Mutating a nanobody against a phage minor tail protein

The target is the minor tail protein of an unclassified Rogerhendrixvirus, or possibly one domain of it: MNGAAPAAYQKLPVVVHAVQWQGDNLEVVQQFVGIMTNMDGDASTVRFEPPGAVDDEGEVIWDDGLAHLWVEANLAWLPIELGEWILKDRLGFYPCKDEMFQTTYREADL

The starting nanobody, with residues numbered sequentially along the chain, is: QVQLQESGGGLVQAGGSLRLSCAASGRTFSIRTMGWFRQAPGTEREFVAAINTRRGRTYYADSVKGRFTISIDKAKNTVYLQMNSLKPEDTAVYYCAASQYPSYKGFYQYWGQGTQVTVSS

Predicted structure:
Amino acid sequence: MNGAAPAAYQKLPVVVHAVQWQGDNLEVVQQFVGIMTNMDGDASTVRFEPPGAVDDEGEVIWDDGLAHLWVEANLAWLPIELGEWILKDRLGFYPCKDEMFQTTYREADL
Amino acid sequence: QVQLQESGGGLVQAGGSLRLSCAASGRTFSIRTMGWFRQAPGTEREFVAAINTRRGRTYYADSVKGRFTISIDKAKNTVYLQMNSLKPEDTAVYYCAASQYPSYKGFYQYWGQGTQVTVSS
């Protein structure tokens, strides 16, 4: 009569590396996320752009006053607010709001 | 979030002309660059032309300069590639591509399915 009933499972723990965007730690954040390669294999862009960043012709890249992160899972640039965390796992870099980070993660004993 | 649909490919004799179209739909206001790439069998995909959607500046591969013209109809969210003085070497599948990034050398996030252009000698 019954198919497989629900059962309780616990997810295996995963350690990620993270850095908080603090406005004054750009070099650290850019070092953490590194560069991305375009479709032609030509390295051309850091995965993190600060507010007010300009392109090669001096045009502001993002005009919303926010930093932006390349998120591989979304194949898109996402806005990053001051105080947001940038996390790395096996799939790449992704953002996390500070309140979510504080309730979801703790410092690992590595 | 952005879909691209190419049209206008086909068979044409060397020296002829063809106009490709790429209609964009979805969240198109976020797109800062649109362009065309091409790939012939056994080769890597190569850049053809691009346009900055806000300022209208255009960029071309050296192999097509003076023969191809990229343009945009912002009202229709459609980019065109006018290809004149076609050569057999232009034979390829042509792909429309789009990016949130304003530099034409950046990563292109959205791609069409491609349209075949065949130039007979």

Nothing here is measured: the structures are computed, and each mutation's effect is inferred from the predicted interface.

What does R55->N do in the binder's CDR2? Predicted affinity stays about level. Arginine lies against target E59 and forms a salt bridge with it, while asparagine offers the same glutamate a hydrogen bond. A neutral polar contact seems sufficient here. The starting sequence remains the template, the best design so far, on which each mutant is built.

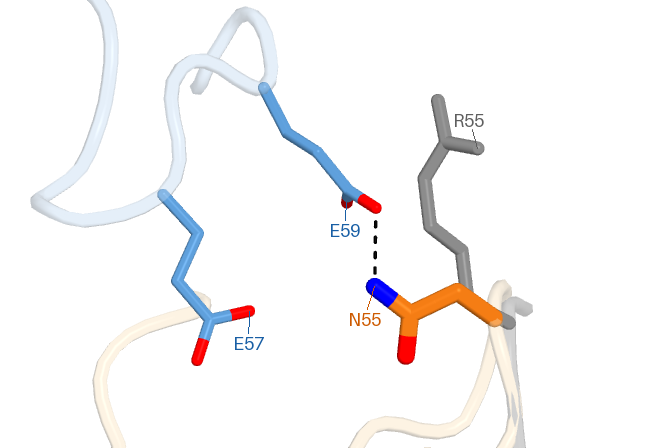
R55->N is shown beside target E57 and E59, with the old side chain in gray, the new one in orange and target residues in blue. The close-ups each come from a single predicted structure, whose polar contacts are dashed; the text goes by what most predictions agree on, which may be fewer bonds.

How about Y108->R in CDR3? It is expected to make little difference. The tyrosine has no consistent partner, whereas arginine reaches target N38. Binder R45 also meets target D40, and binder Y101 gains a hydrogen bond to target T45. These additions bring no clear benefit, so Y108 stays.

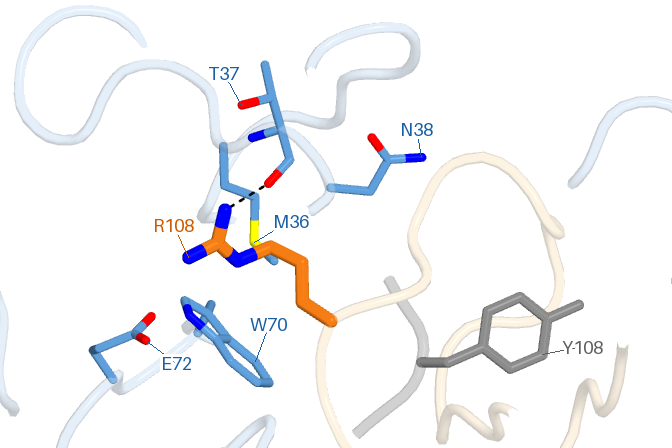
Y108->R is shown with target M36, N38, W70 and E72.

What happens with R57->I in CDR2? Predicted affinity falls, and the template is kept. The arginine forms a salt bridge with target E57, part of a strongly acidic loop. Isoleucine can supply neither charge nor side-chain hydrogen bonds, which may be why the mutant has no reliable placement on the target.

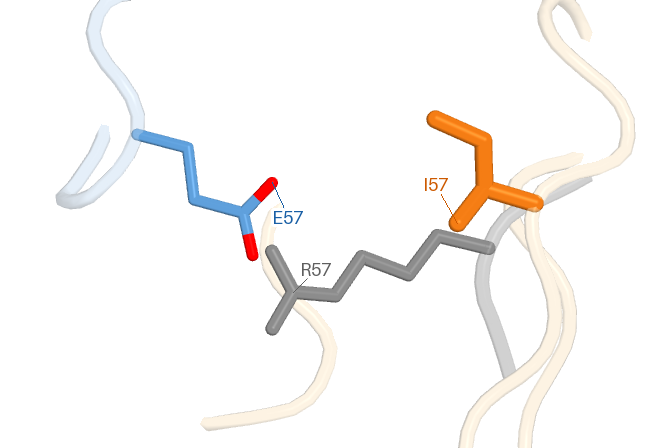
R57->I is shown near target E57.

And N52->R, also in CDR2? Predicted affinity rises sharply. Asparagine makes a hydrogen bond to target E59, but the longer, positive arginine bridges to target D55, E57 and E59 and rests against E57. Binder R32 gains a hydrogen bond to the backbone of target V60, while binder R55 gives up its salt bridge. Placing a positive charge amid the clustered carboxylates probably accounts for the gain. This mutant becomes the template.

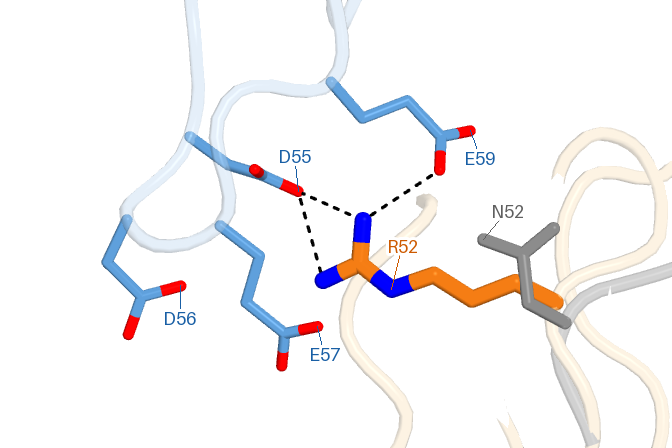
N52->R is shown with target D55, D56, E57 and E59.

What comes of R32->K in CDR1? It is expected to hurt badly, and R32 stays. Arginine pairs with target E59 and hydrogen-bonds to the backbone of target V60 and I61; with lysine, the modelled complex becomes uncertain. Since both are positive, the position likely depends on arginine's broad guanidinium group, which can donate hydrogen bonds in several directions within one plane.

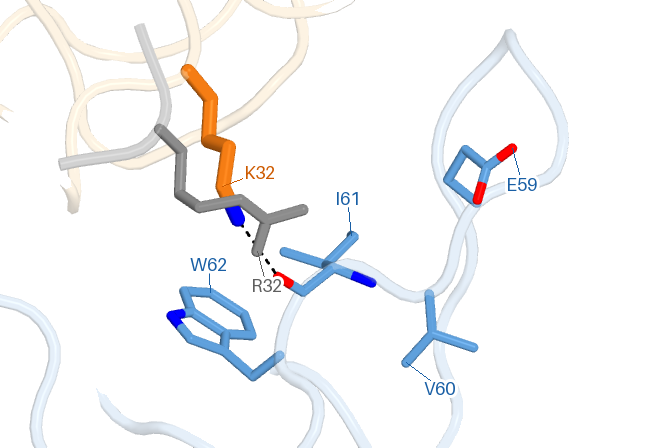
R32->K is shown with target E59, V60, I61 and W62.

How does K105->G in CDR3 fare? Predicted affinity drops steeply, so the template stands. Lysine's backbone hydrogen bond to target N38 dwindles to a faint touch. Binder R32 and R52 lose their salt bridges to target E59, and binder Y59 loses its bond to target E57, though other salt bridges form. Glycine may loosen this version of CDR3 enough to disturb the neighboring loops.

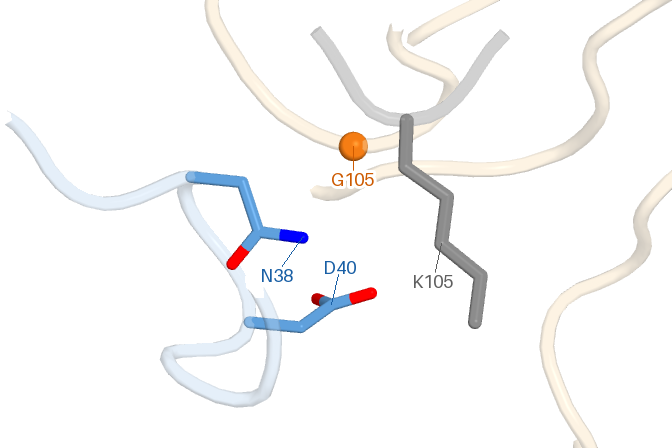
K105->G is shown near target N38 and D40.

What about Y59->N + Q100->N + Y101->D + G106->R, spanning CDR2 and CDR3? The combination is expected to hurt greatly and is dropped. In the template, binder Y59 bonds to target E57, binder Q100 lies against target W62 and W77, and binder G106 grazes target N38 and M39. Binder Y101 nestles among target T45, I61 and W77 and hydrogen-bonds to target E49. The mutant cannot be placed with confidence. Swapping that ring for a negative charge near E49 is a plausible cause, but no mutation is tested alone.

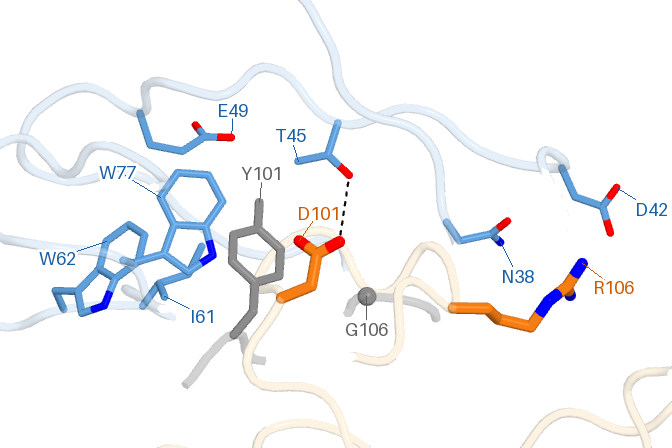
Y101->D and G106->R are shown with target N38, T45, E49, I61 and W77.

What does S103->F + K105->G + F107->P + Q109->E do to the design? This reworking of CDR3 is expected to help, and it becomes the template. Serine 103 has no lasting contact, whereas phenylalanine covers target A43, S44 and T45. Proline 107 keeps the old ring's contacts with target M36 and W70. Glutamate 109 stays against target W70, adds A76, and moves its hydrogen bond from the backbone of target L75 to that of W77. Salt bridges around the acidic loop also reshuffle.

Glycine 105 again only brushes target N38, yet a mutation predicted to be costly alone is tolerated in this company. Perhaps the new ring and the stiff proline steady the loop, though the credit belongs to the set.

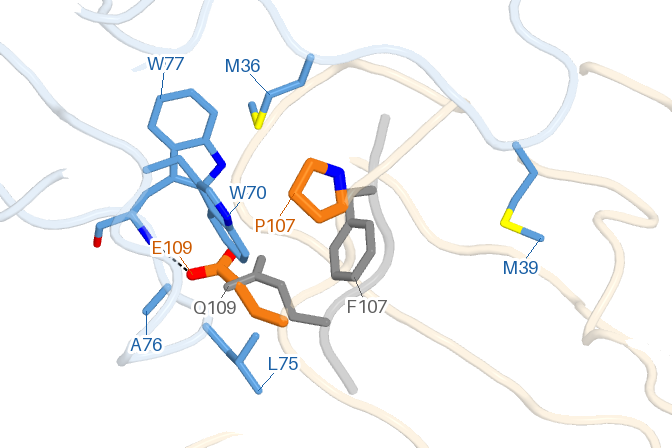
Q109->E and F107->P are shown with target M36, W70, L75, A76 and W77.

What is the effect of Q100->E in CDR3? Predicted affinity rises, and the mutation is carried forward. Glutamine leans on target W62, while glutamate only skims target I61 and W62. Binder E109 also loses its hydrogen bond to the backbone of target W77. These contacts do not explain the improvement.

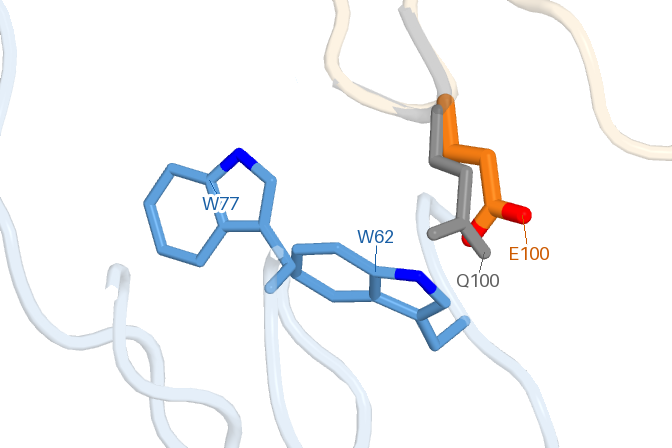
Q100->E is shown beside target W62 and W77.

How does E109->L, late in CDR3, turn out? It is expected to hurt severely, so E109 stays. Glutamate lies along target W70 and A76, but leucine meets target L75 instead and the binder shifts. Binder Y101 loses its hydrogen bonds to target T45 and E49, despite new contacts in CDR2. Although the neighbors are largely hydrophobic, the site seems to suit an unbranched, polar-tipped side chain such as glutamate or the original glutamine.

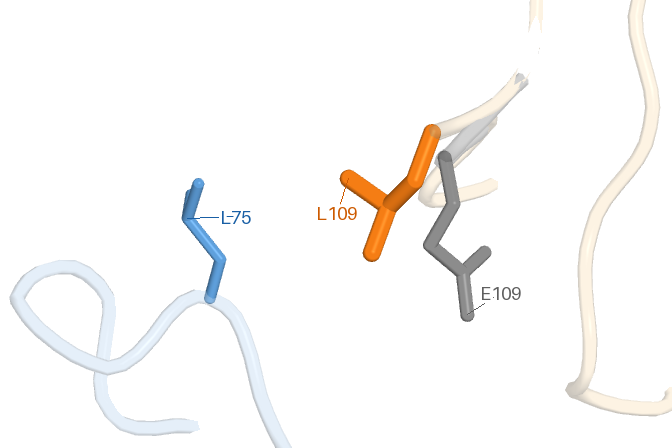
E109->L is shown near target L75, with the old binder laid onto the new pose.

And P102->G, in the middle of CDR3? The predicted loss of affinity is large, and proline is retained. Its ring sits against target D55 and I61, whereas glycine makes only glancing contact with D55 and D56. The binder moves, its F103 turns up against those aspartates, and its Y101 loses the bond to target T45. Proline probably both fills space and holds the adjacent aromatic residues in position.

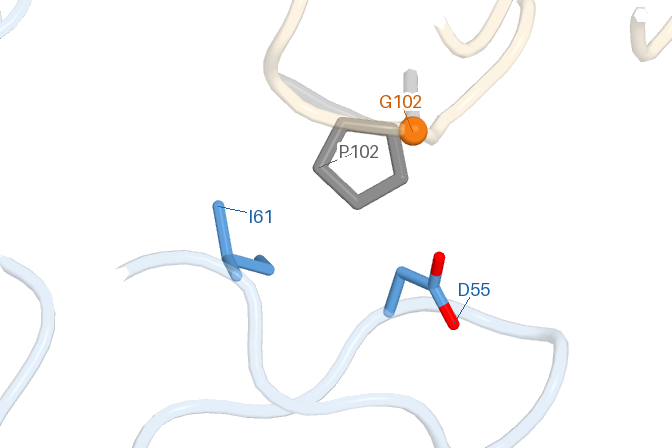
P102->G is shown with target D55 and I61.

What follows from E100->S in CDR3? Predicted affinity is essentially unchanged, and the template keeps E100. Serine replaces glutamate's faint contacts with a hydrogen bond to target W62, and binder E109 regains its bond to the backbone of target W77. A negative charge thus appears unnecessary at position 100, and extra hydrogen bonds do not guarantee a better prediction.

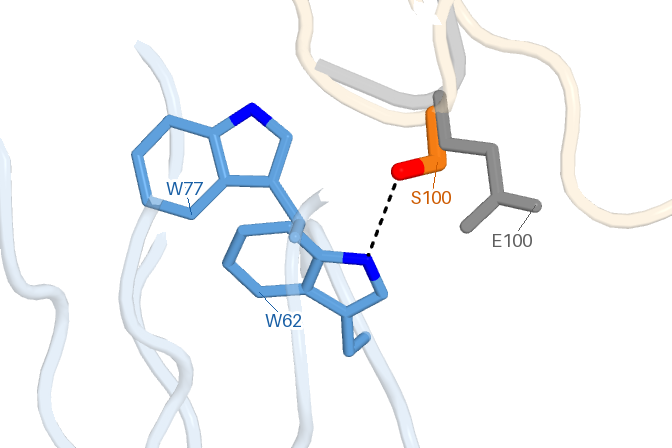
E100->S is shown beside target W62 and W77.

What about R55->K in CDR2? It is expected neither to help nor to hurt, so R55 remains. Like arginine, lysine rests on target E57 and hydrogen-bonds to its backbone, but it lacks the salt bridge to target E59. As with the earlier asparagine, that bridge looks dispensable, perhaps because other binder arginines already engage the loop.

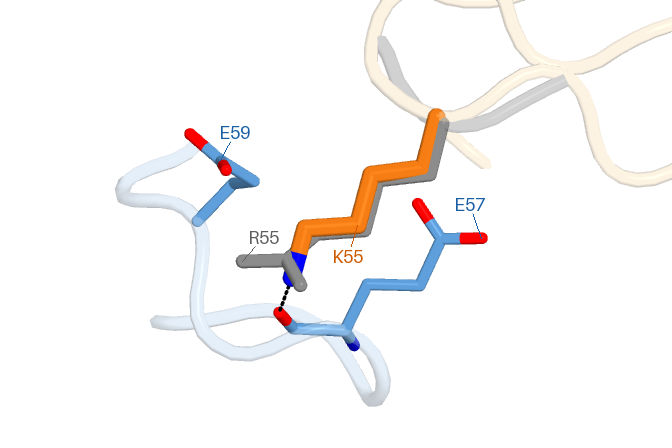
R55->K is shown with target E57 and E59.

How does R32->S + R55->Q + Y104->R + P107->Y, touching all three CDRs, compare? Predicted affinity falls a long way, and the template is unchanged. The mutations replace binder R32, which bonds to the backbone of target I61, and binder R55, which engages target E57 and E59. They also replace binder Y104, which bonds to target N38 and touches A43, and binder P107, which rests on target M36 and W70. No dependable binding arrangement emerges. The lysine result makes the loss of R32 a suspect, but the effects cannot be separated.

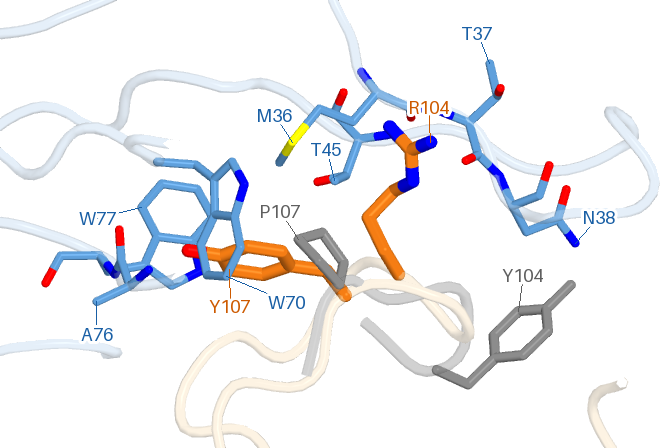
P107->Y and Y104->R are shown with target M36, N38, T45 and W70, with the mutant laid onto the earlier design's pose.

What does F103->Q do in CDR3? It is expected to hurt, and F103 is kept. Phenylalanine spans target A43, S44 and T45, while glutamine reaches only T45. Binder Y101 loses its hydrogen bond to that threonine, and binder Y104 leaves target A43. A broad, flat ring seems better able to cover these small residues and support its neighbors.

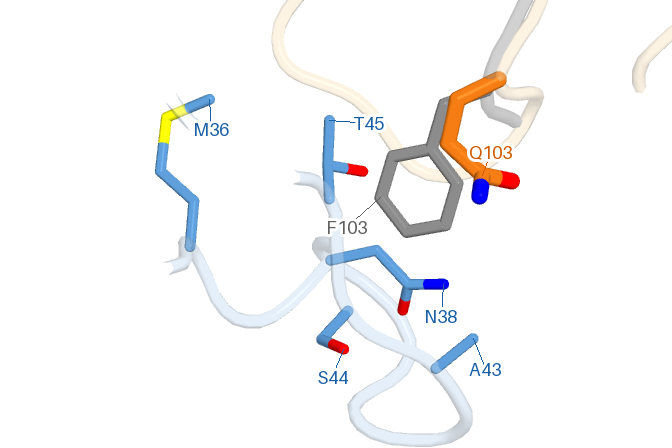
F103->Q is shown with target M36, N38, A43, S44 and T45.

And R52->N + Y101->R + F103->S + E109->Q, across CDR2 and CDR3? Predicted affinity plunges, and the mutant is set aside. Positions 52, 103 and 109 revert to their starting residues, removing the side chains that meet target D55 to E57, A43 to T45, and W70 and A76, respectively. Arginine also replaces binder Y101, which bonds to target T45 and E49 and fits against target I61, W62 and W77. The mutant's placement is too uncertain to interpret. Earlier results suggest that losing R52 and F103 contributes, but the share of each mutation is unknown.

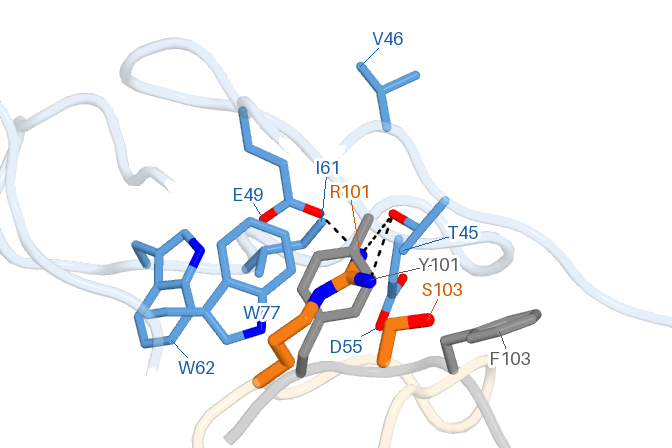
Y101->R and F103->S are shown with target T45, E49, I61, W62 and W77.

What happens with P107->V in CDR3? It is expected to hurt heavily, so proline stays. Valine keeps contact with target W70 but loses M36. Binder Y101 also loses its bond to target T45, and binder F103 slips off target A43. Both proline and the original phenylalanine reach M36 and W70, so hydrophobicity alone seems insufficient; shape and backbone geometry probably matter too.

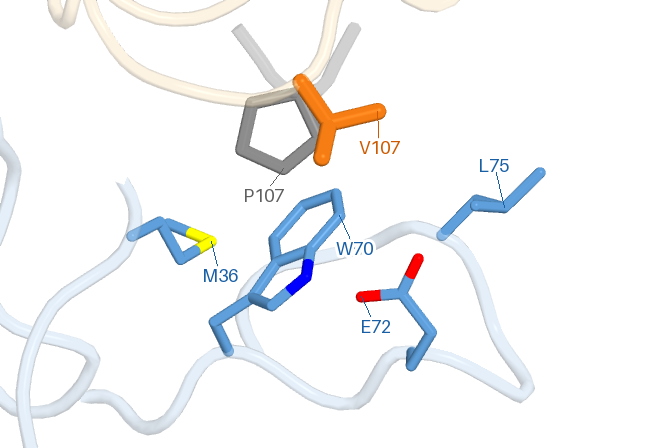
P107->V is shown with target M36, W70, E72 and L75.

Which design comes out best overall? It carries N52->R + Q100->E + S103->F + K105->G + F107->P + Q109->E. Its interface is modelled with confidence, and its predicted affinity is far above that of the start.

Its sequence is: QVQLQESGGGLVQAGGSLRLSCAASGRTFSIRTMGWFRQAPGTEREFVAAIRTRRGRTYYADSVKGRFTISIDKAKNTVYLQMNSLKPEDTAVYYCAASEYPFYGGPYEYWGQGTQVTVSS

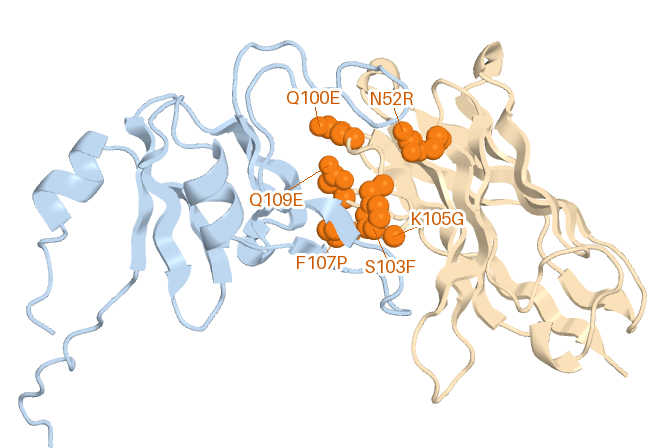
The final complex is shown with the target in pale blue, the binder in pale orange and the side chains that differ from the start as orange spheres.

What does this target want from a binder? Facing its acidic loop, D55 to E59, the predictions favor arginine at binder positions 52 and 57, with binder R54 adding a salt bridge. They also favor arginine at 32, which bonds to the backbone of target I61. Binder position 55 is more forgiving and accepts other polar side chains.

In CDR3, the predictions favor proline at 102 against target D55 and I61, an aromatic ring at 103 over target A43 to T45, proline at 107 against target M36 and W70, and a polar-tipped residue at 109 beside target W70 and A76. Binder Y101 lies at the heart of the modelled interface and Y104 bonds to target N38, though neither is mutated alone. Glutamate and serine do about equally well at 100.

The predictions argue against lysine at 32, isoleucine at 57, glycine at 102, glutamine at 103, valine at 107 and leucine at 109. They support glycine at 105 only alongside the other CDR3 mutations that accompany it.